The target was a bacterial 4-oxalmesaconate hydratase, with this sequence: MTKRAFAIAAHPDDIEFCMAGTLLLLGKAGYELHYMNIANGCCGSLVHGPEETARIRREEGRRSAELMNAHFHESIANDLEVFYDKPLLTKVAAVMRRVAPDILLVHSPQDYMEDHTNACRLAVSAAFAMGIVNYTTDPDTKAVQKPVTIYHAQPHGNHDPSGAFVKPEIAVDISSVMETKAEALALHESQRKWLDETQGMDSYINTMKQFGAEVAGKFKGPEFAEGWRKHLHAGFCSPDADPLSQALTGYCYS

The starting design was a 63-residue minibinder: SAEQADELRRLSETPGADGELIALLARILSGFGAFYVIYMWPKSTREKRRRLVEYVARHVAKR

Predicted starting complex, target first:
Amino acid sequence: MTKRAFAIAAHPDDIEFCMAGTLLLLGKAGYELHYMNIANGCCGSLVHGPEETARIRREEGRRSAELMNAHFHESIANDLEVFYDKPLLTKVAAVMRRVAPDILLVHSPQDYMEDHTNACRLAVSAAFAMGIVNYTTDPDTKAVQKPVTIYHAQPHGNHDPSGAFVKPEIAVDISSVMETKAEALALHESQRKWLDETQGMDSYINTMKQFGAEVAGKFKGPEFAEGWRKHLHAGFCSPDADPLSQALTGYCYS
Amino acid sequence: SAEQADELRRLSETPGADGELIALLARILSGFGAFYVIYMWPKSTREKRRRLVEYVARHVAKR
Repeated sequence: MTKRAFAIAAHPDDIEFCMAGTLLLLGKAGYELHYMNIANGCCGSLVHGPEETARIRREEGRRSAELMNAHFHESIANDLEVFYDKPLLTKVAAVMRRVAPDILLVHSPQDYMEDHTNACRLAVSAAFAMGIVNYTTDPDTKAVQKPVTIYHAQPHGNHDPSGAFVKPEIAVDISSVMETKAEALALHESQRKWLDETQGMDSYINTMKQFGAEVAGKFKGPEFAEGWRKHLHAGFCSPDADPLSQALTGYCYS
Repeated sequence: SAEQADELRRLSETPGADGELIALLARILSGFGAFYVIYMWPKSTREKRRRLVEYVARHVAKR
């Protein structure tokens, strides 16, 4: 049976910044890829109103998922409204059951804004509820009895809200896929263009590369890396499950 | 709003007001834009800061 990897984050471009190199490598390892931003990014424009911003950013994310050969899943919340509540959790859980991932890539539990933190909580809770028959989802979606291994990405900027550097447990060498990761991120043109115009050519892309180089610098060897911390197995998988390291043999540093 | 644009320009010309300016920019910008301003301000040049302030002031004045 084809193994599935699901990257789920808060806003358009979060996956590309924090997860896309790892997601691309999993695709090369034979994983079916899934891509979701829980929120539509509707507040992310000085030029357009929220409805038009959401349309533009949806298409940017869809094209990025297509570039990565990932299945695109629709956003289900507005920007700044990623609440940890029953209505949103039941919707995320429905998506989680439809995807039925083997590997789940999520935000850091601690990040610079609450949408990211709550997106992480929602995804983890939805994975826990994936196989619980009595948990009713919206839409009603059949429970899936399947192990899930969850990995937390670095927070944006590699520092937690207290300003401390977050040490990853696993660094994935993404150097071989950095060009494709950069292309995927560059498709978020509504975010890239104003940044490059005000801050210099390629500022958006170079910020992403700087974060990857910082992670790689902690492990001696890779030029660029994405950092991961495995979620505790209890309630999700066997204690020794590490499908990420198994799939990406030769790319992982500890 | 025109009020926000005037405040941005005032703060940008006030010595020692970087913290207030960053806070106002972050409230006006959202998502990655807010993160970028907060993260990159200490590493930025005077000219890049000026270009950012004028870009934001121009666009917020129209709203």

The binder's third helix met a largely aromatic part of the target, including Phe17, Tyr112, His156, Tyr204 and Phe211. The loop before that helix lay beside target Cys43, while the fourth helix ran past target Gln199, Thr198, Trp194 and Leu46. All structures and binding outcomes here were predicted by computer rather than measured.

## Trial 1: S30F, F35M, H59Q

With S30F, F35M and H59Q built in, the binder was predicted to be a far tighter partner than the starting design. In the binder's loop, Ser30 had hydrogen-bonded to the backbone of target Cys43 and Gly44. Phe30 instead nestled among target Cys43, Asp79, Leu80 and Met113, plausibly burying more nonpolar surface. On the third helix, Met35 traded target Gly157 for Phe17, and on the fourth, Gln59 let go of target Val47. All three changes were carried forward, their separate contributions unresolved.

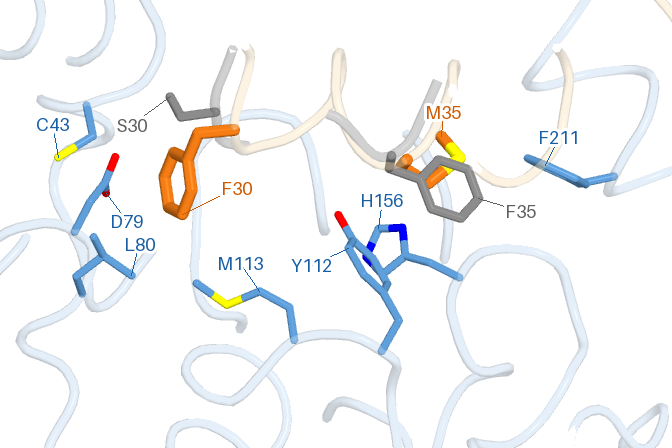
S30F and F35M, with old side chains in gray, new ones in orange, and target residues including Cys43, Leu80, Tyr112 and Phe211 in blue. In every panel, a dashed line is a polar contact in that particular model; the description keeps to bonds found in a majority of the models.

## Trial 2: I28M, F30Y, M35S

The I28M, F30Y, M35S form performed far worse in the model than the best design so far. Binder Tyr30 and Ser35 gained hydrogen bonds to target His11 and His156, respectively. However, serine did not reach target Phe17 or Phe211, and the binder's second helix, now carrying Met28, largely lost target Leu46. New hydrogen bonds may not repay lost packing and the cost of stripping water from hydroxyls.

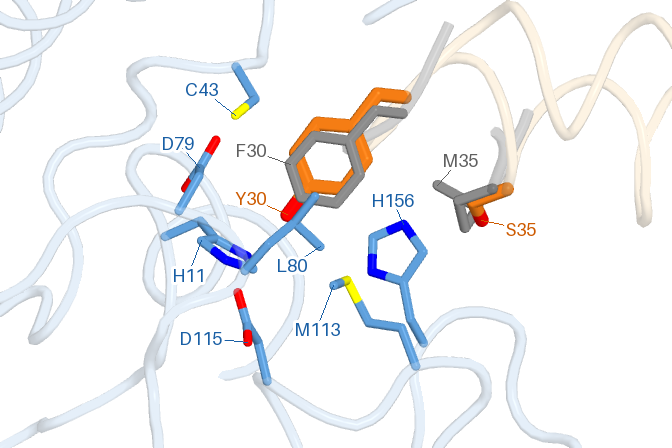
F30Y and M35S, shown with target His11, Met113 and His156.

## Trial 3: F30W, Q59R

Against the best design so far, F30W with Q59R likely lost on binding by a wide margin. Binder Trp30 added contact with target His11 and a hydrogen bond to target Asp79. Target Leu46 stayed against binder position 59 but exchanged binder Ile28 for Tyr55. These contacts did not explain so large a loss.

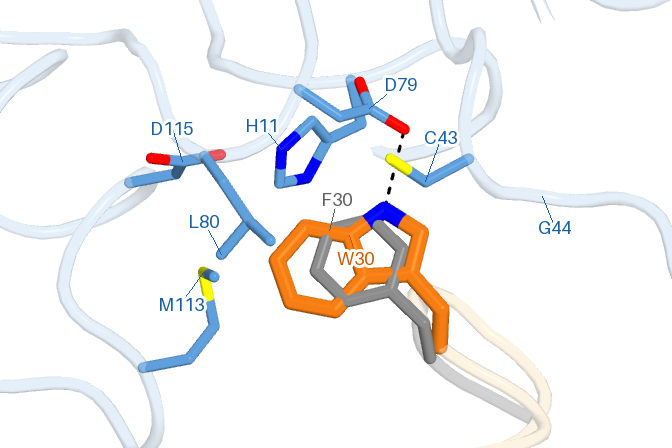
F30W among target His11, Cys43, Asp79 and Leu80.

## Trial 4: I28V, I38V, R63N

Due to I28V, I38V and R63N, the modelled interaction was undermined. Binder Val28 still met target Leu46, but Val38, a carbon smaller than isoleucine, lost target Tyr112, and neighboring Tyr39 lost target His156. At the binder's end, Asn63 lacked arginine's hydrogen bond to the backbone of target Leu46. The shorter side chains may simply have lacked the reach.

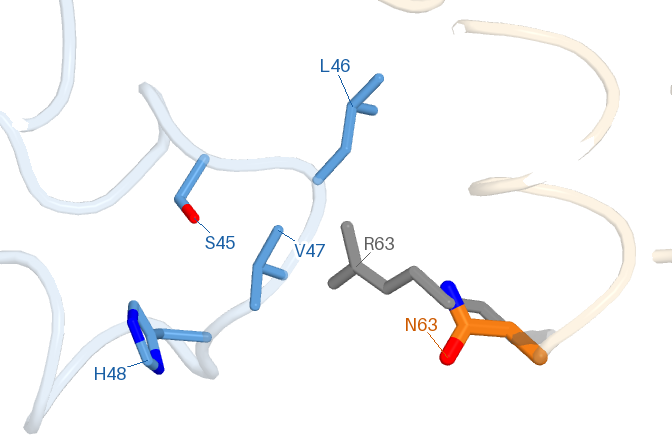
R63N beside target Ser45, Leu46 and Val47.

## Trial 5: L29D, G31I, Y36N

By the model's reckoning, the L29D, G31I, Y36N variant was a far weaker binder, and it could not be placed reliably on the target. Previously, binder Leu29 had touched target Leu46 and Trp194, binder Gly31 had made a backbone hydrogen bond to target Tyr112, and binder Tyr36 had met target Leu195 and Gln199. A charge on a greasy patch, a crowded loop or a missing ring could each have been responsible.

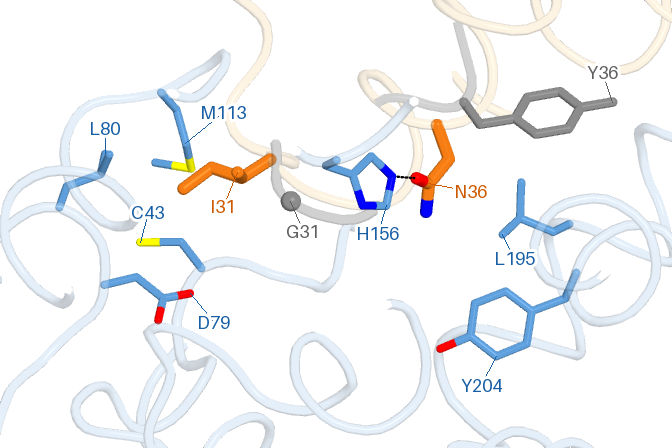
Y36N and G31I, shown with target Cys43, Met113, Leu195 and Tyr204.

## Trial 6: F30W, R51Q, Y55F

F30W, R51Q and Y55F amounted to a probable impairment. Binder Trp30 again reached target His11, while binder Ile28, Ile38 and Tyr39 lost their contacts. On the fourth helix, Gln51 gave up arginine's hydrogen bond to the backbone of target Glu197, and Phe55 stayed against target Trp194 and Thr198. A second loss with tryptophan suggested that it was too bulky, though it was not tested alone.

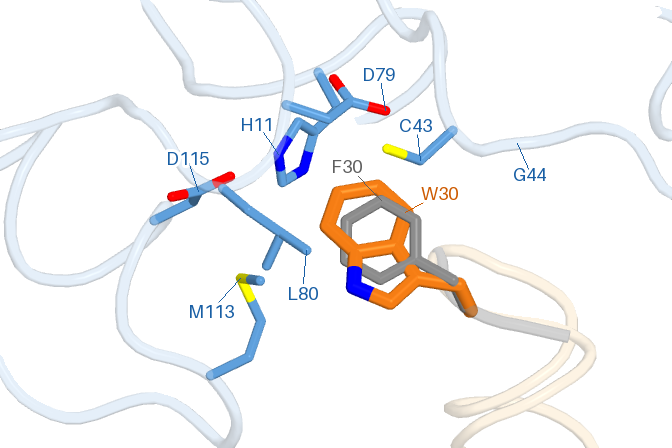
F30W, shown with target His11, Leu80 and Met113.

## Trial 7: F30S, R51K

Once F30S and R51K were introduced, the target was expected to find the binder a looser partner. Binder Ser30 recovered a hydrogen bond to the backbone of target Cys43 but left target Asp79, Leu80 and Met113. Binder Lys51 touched target Thr198 without bonding to Glu197. Either the missing ring or the missing arginine bond could have mattered.

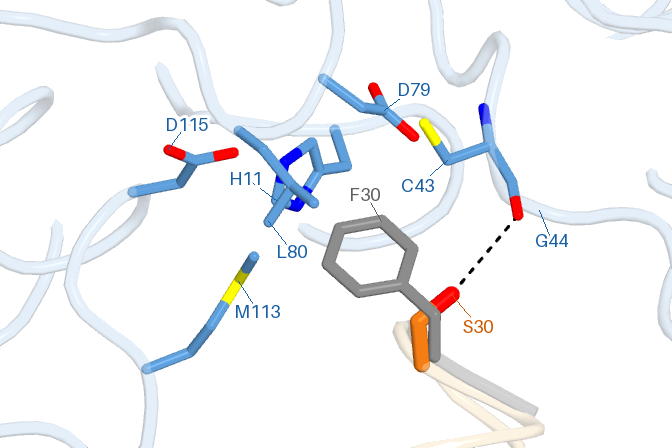
F30S beside target Cys43, Asp79, Leu80 and Met113.

## Trial 8: I28L, F32A

The I28L, F32A form was predicted to perform better than the best design so far. On the binder's third helix, Phe32 had touched target Phe17, Leu195, Tyr204 and Thr207. Ala32 sat against target Tyr204 and Gln191, hydrogen-bonding to the latter through its own backbone. Binder Met35 gained target Thr207 and binder Tyr39 gained target Tyr112, as though removing the ring had let the helix settle. Binder Leu28 only grazed target Leu46, and binder Gly31 lost its bond to target Tyr112. Both changes were kept.

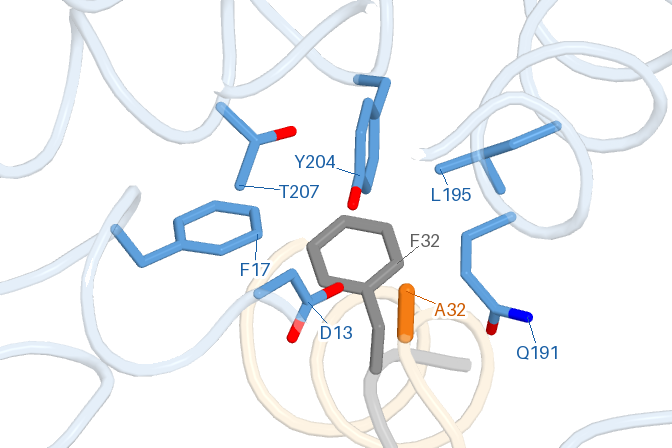
F32A among target Phe17, Gln191, Leu195 and Tyr204.

## Trial 9: Q59R, R63E

Q59R with R63E likely lost on binding to the best design so far. Binder Arg59 rested on target Leu46 as glutamine had, but binder Glu63 made no lasting contact. Arginine can donate a hydrogen bond to a backbone carbonyl, whereas a charged glutamate side chain cannot, so the lost bond to target Leu46 was a plausible cause.

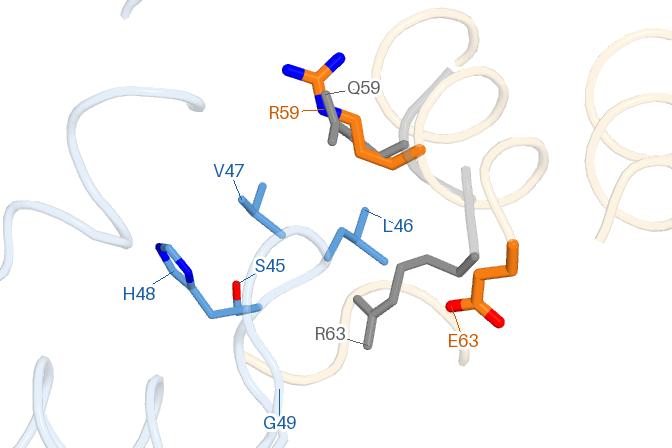
Q59R and R63E beside target Ser45, Leu46 and His48.

## Trial 10: A32Q, K48Y, Y55M

Together, A32Q, K48Y and Y55M severely undermined the predicted interaction, leaving no trustworthy arrangement of the complex. Beforehand, binder Lys48 had hydrogen-bonded with target Gln199, and binder Tyr55 had lain against target Trp194 and Thr198. Disturbing those supports, or crowding target Gln191 with binder Gln32, might have caused the loss.

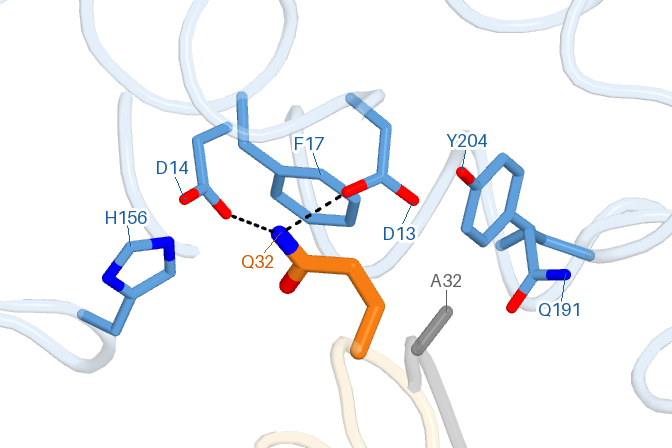
A32Q, shown with target Asp13, Phe17, Gln191 and Tyr204.

## Trial 11: K43R, Y55V

The model rated the K43R, Y55V variant a far weaker binder than the best design so far. Position 43, in a binder loop, only brushed target Gln210 with either side chain. Binder Val55 kept target Thr198 but lost Trp194, although binder Leu52 now touched that tryptophan. Y55V was the likelier culprit, since valine offers less surface than an aromatic ring and suits helices poorly.

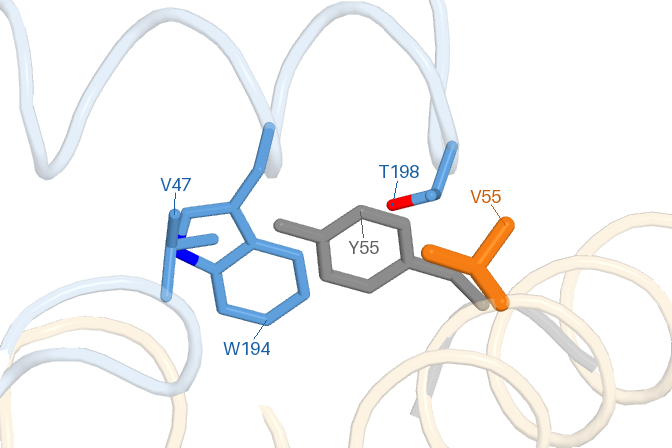
Y55V beside target Val47, Trp194 and Thr198.

## Trial 12: A32F, Y36F

For A32F with Y36F, the prediction was an impairment. Restoring binder Phe32 removed the backbone hydrogen bond to target Gln191, and binder Tyr39 lost both its contact with target Tyr112 and its bond to target His156. Binder Phe36 kept its packing but, having no hydroxyl, could not bond to target Gln199. Either change could have contributed.

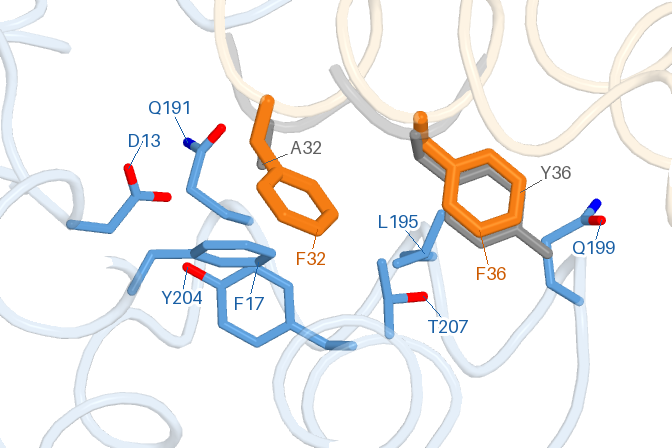
A32F and Y36F among target Gln191, Leu195, Gln199 and Tyr204.

## Trial 13: Y39F, V60M

With Y39F and V60M in place, the binder was predicted to be an essentially unchanged partner. Binder Phe39 kept the ring's contacts with target Tyr112, His156, Gly157 and Phe211 while losing the hydrogen bond to the His156 backbone, which suggested that this hydroxyl added little. Binder position 60 hardly met target Leu46 either way. Neither change was kept.

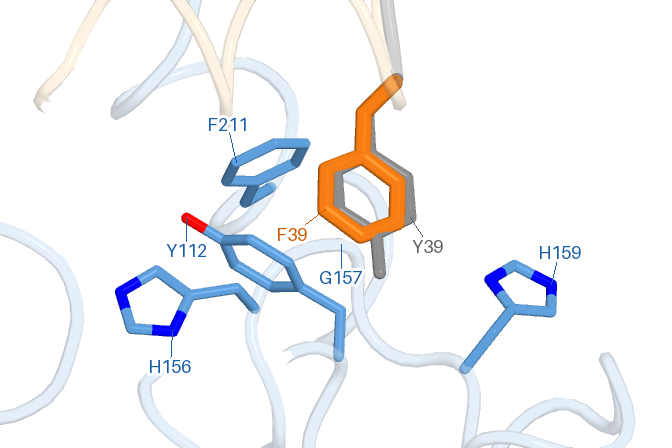
Y39F among target Tyr112, His156, Gly157 and Phe211.

## Trial 14: A32F, M35F

The A32F, M35F form performed worse in the model than the best design so far. Binder Phe32 again gave up the bond to target Gln191, and binder Phe35 exchanged target Phe17 and Thr207 for Gly157. Binder Tyr36 also lost its bond to target Gln199. Three comparisons now favored alanine over phenylalanine at position 32, although each included another change.

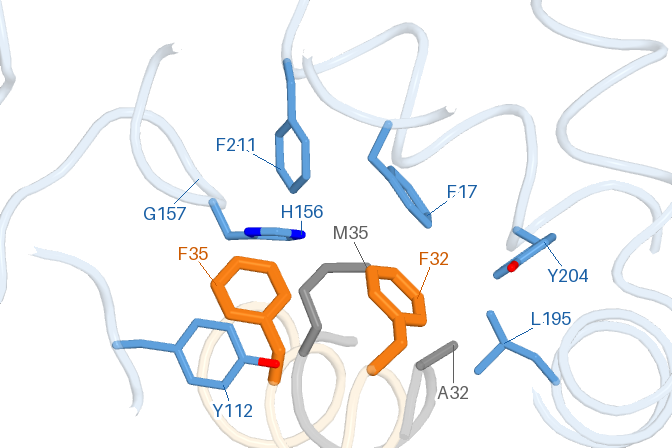
M35F and A32F, shown with target Phe17, Tyr112, Tyr204 and Phe211.

## Trial 15: F30G, Y36F, R51S

F30G, Y36F and R51S likely lost heavily on binding. Binder Phe30 had touched target His11, Cys43, Asp79, Leu80 and Met113, and glycine held none of them. Binder Phe36 lost the bond to target Gln199, while binder Ser51 replaced packing against target Thr198 with a bond to its backbone. The emptied pocket and a floppier loop probably contributed.

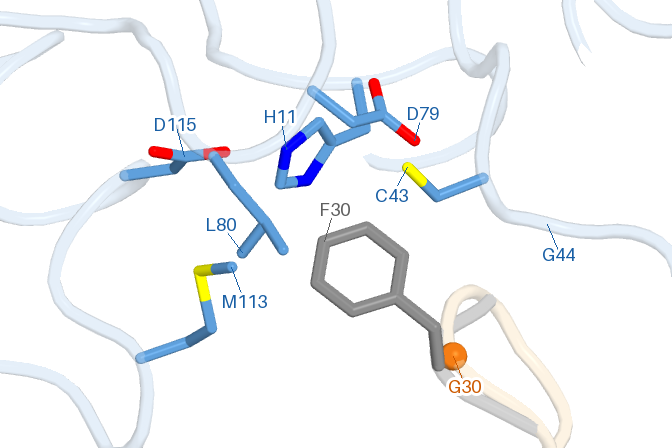
F30G among target His11, Cys43, Leu80 and Met113.

## Trial 16: F30S, A34T

Due to F30S and A34T, the computed interaction was greatly weakened. Binder Ser30 retained only target Cys43, and Thr34, on the binder's third helix, merely skimmed target Tyr112, which lost its contact with binder Tyr39. Once again, a small residue at position 30 accompanied a loss.

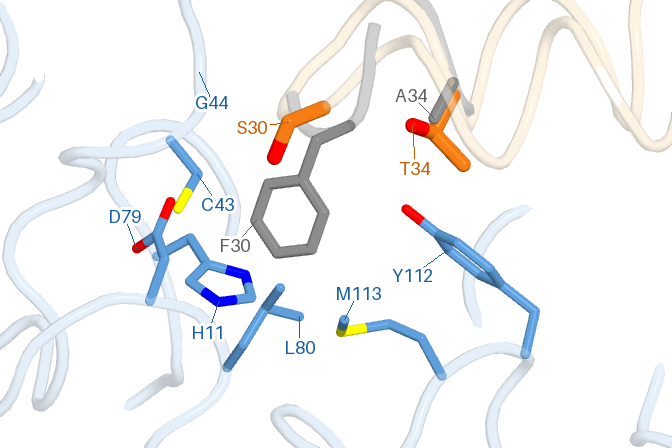
F30S and A34T, shown with target Cys43, Tyr112 and Met113.

## Trial 17: S12F, S44T

By the model's reckoning, the S12F, S44T variant was a stronger binder than the best design so far. Position 12, on the binder's first helix, had no stable target contact before or after, and loop position 44 still only grazed target Gln199. Binder Leu52 regained target Trp194, but the contacts offered no direct explanation. Both changes were kept.

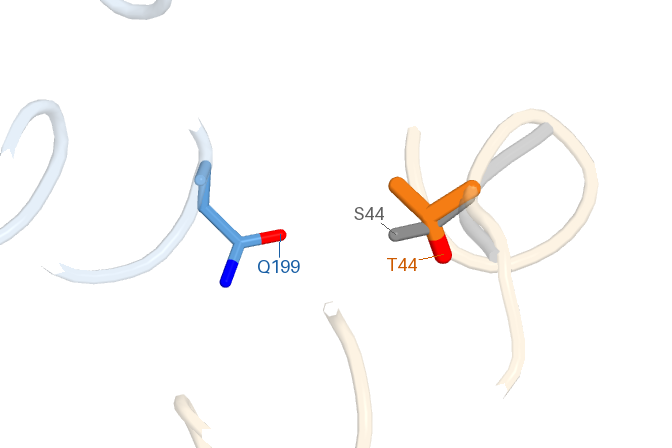
S44T beside target Gln199.

## The final design

The best design overall came from trial 17 and carried S12F, I28L, S30F, F32A, F35M, S44T and H59Q. It was predicted to bind far better than the start, with a confidently modelled interface.

Its sequence was: SAEQADELRRLFETPGADGELIALLARLLFGAGAMYVIYMWPKTTREKRRRLVEYVARQVAKR

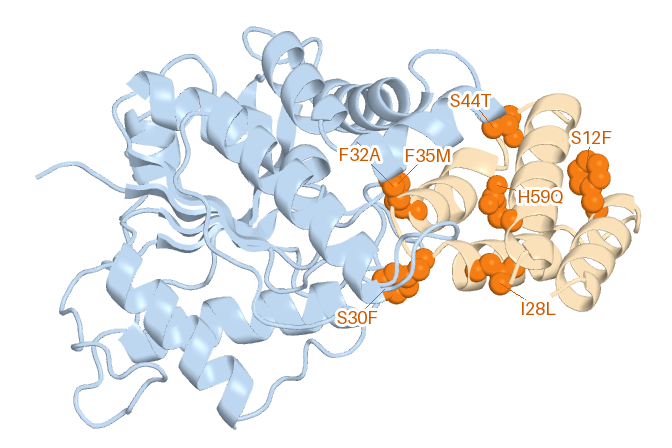
The final complex, with the target in pale blue, the binder in pale orange and side chains that differ from the start as orange spheres.

## What this target wants from a binder

Because changes always came in groups, these preferences were inferred. The predictions favored phenylalanine at binder position 30, in the pocket formed by target His11, Cys43, Asp79, Leu80 and Met113. Designs with serine, glycine, tyrosine or tryptophan there all fared worse.

On the binder's third helix, they favored a small alanine at 32 beside target Gln191, a flexible methionine at 35 among the target's aromatic rings, and tyrosine at 36 to bond with target Gln199. Isoleucine at 38 reached target Tyr112, and either tyrosine or phenylalanine served at 39. Farther along, they favored an aromatic ring at 55 against target Trp194, and arginine at 63 for the target backbone around Leu46.

The predictions argued against shortening these contacting side chains or trading their packing for a new hydrogen bond. Binder Leu29, Gly31 and Lys48 seemed safest left alone, since the variants that altered them could not be placed on the target with confidence.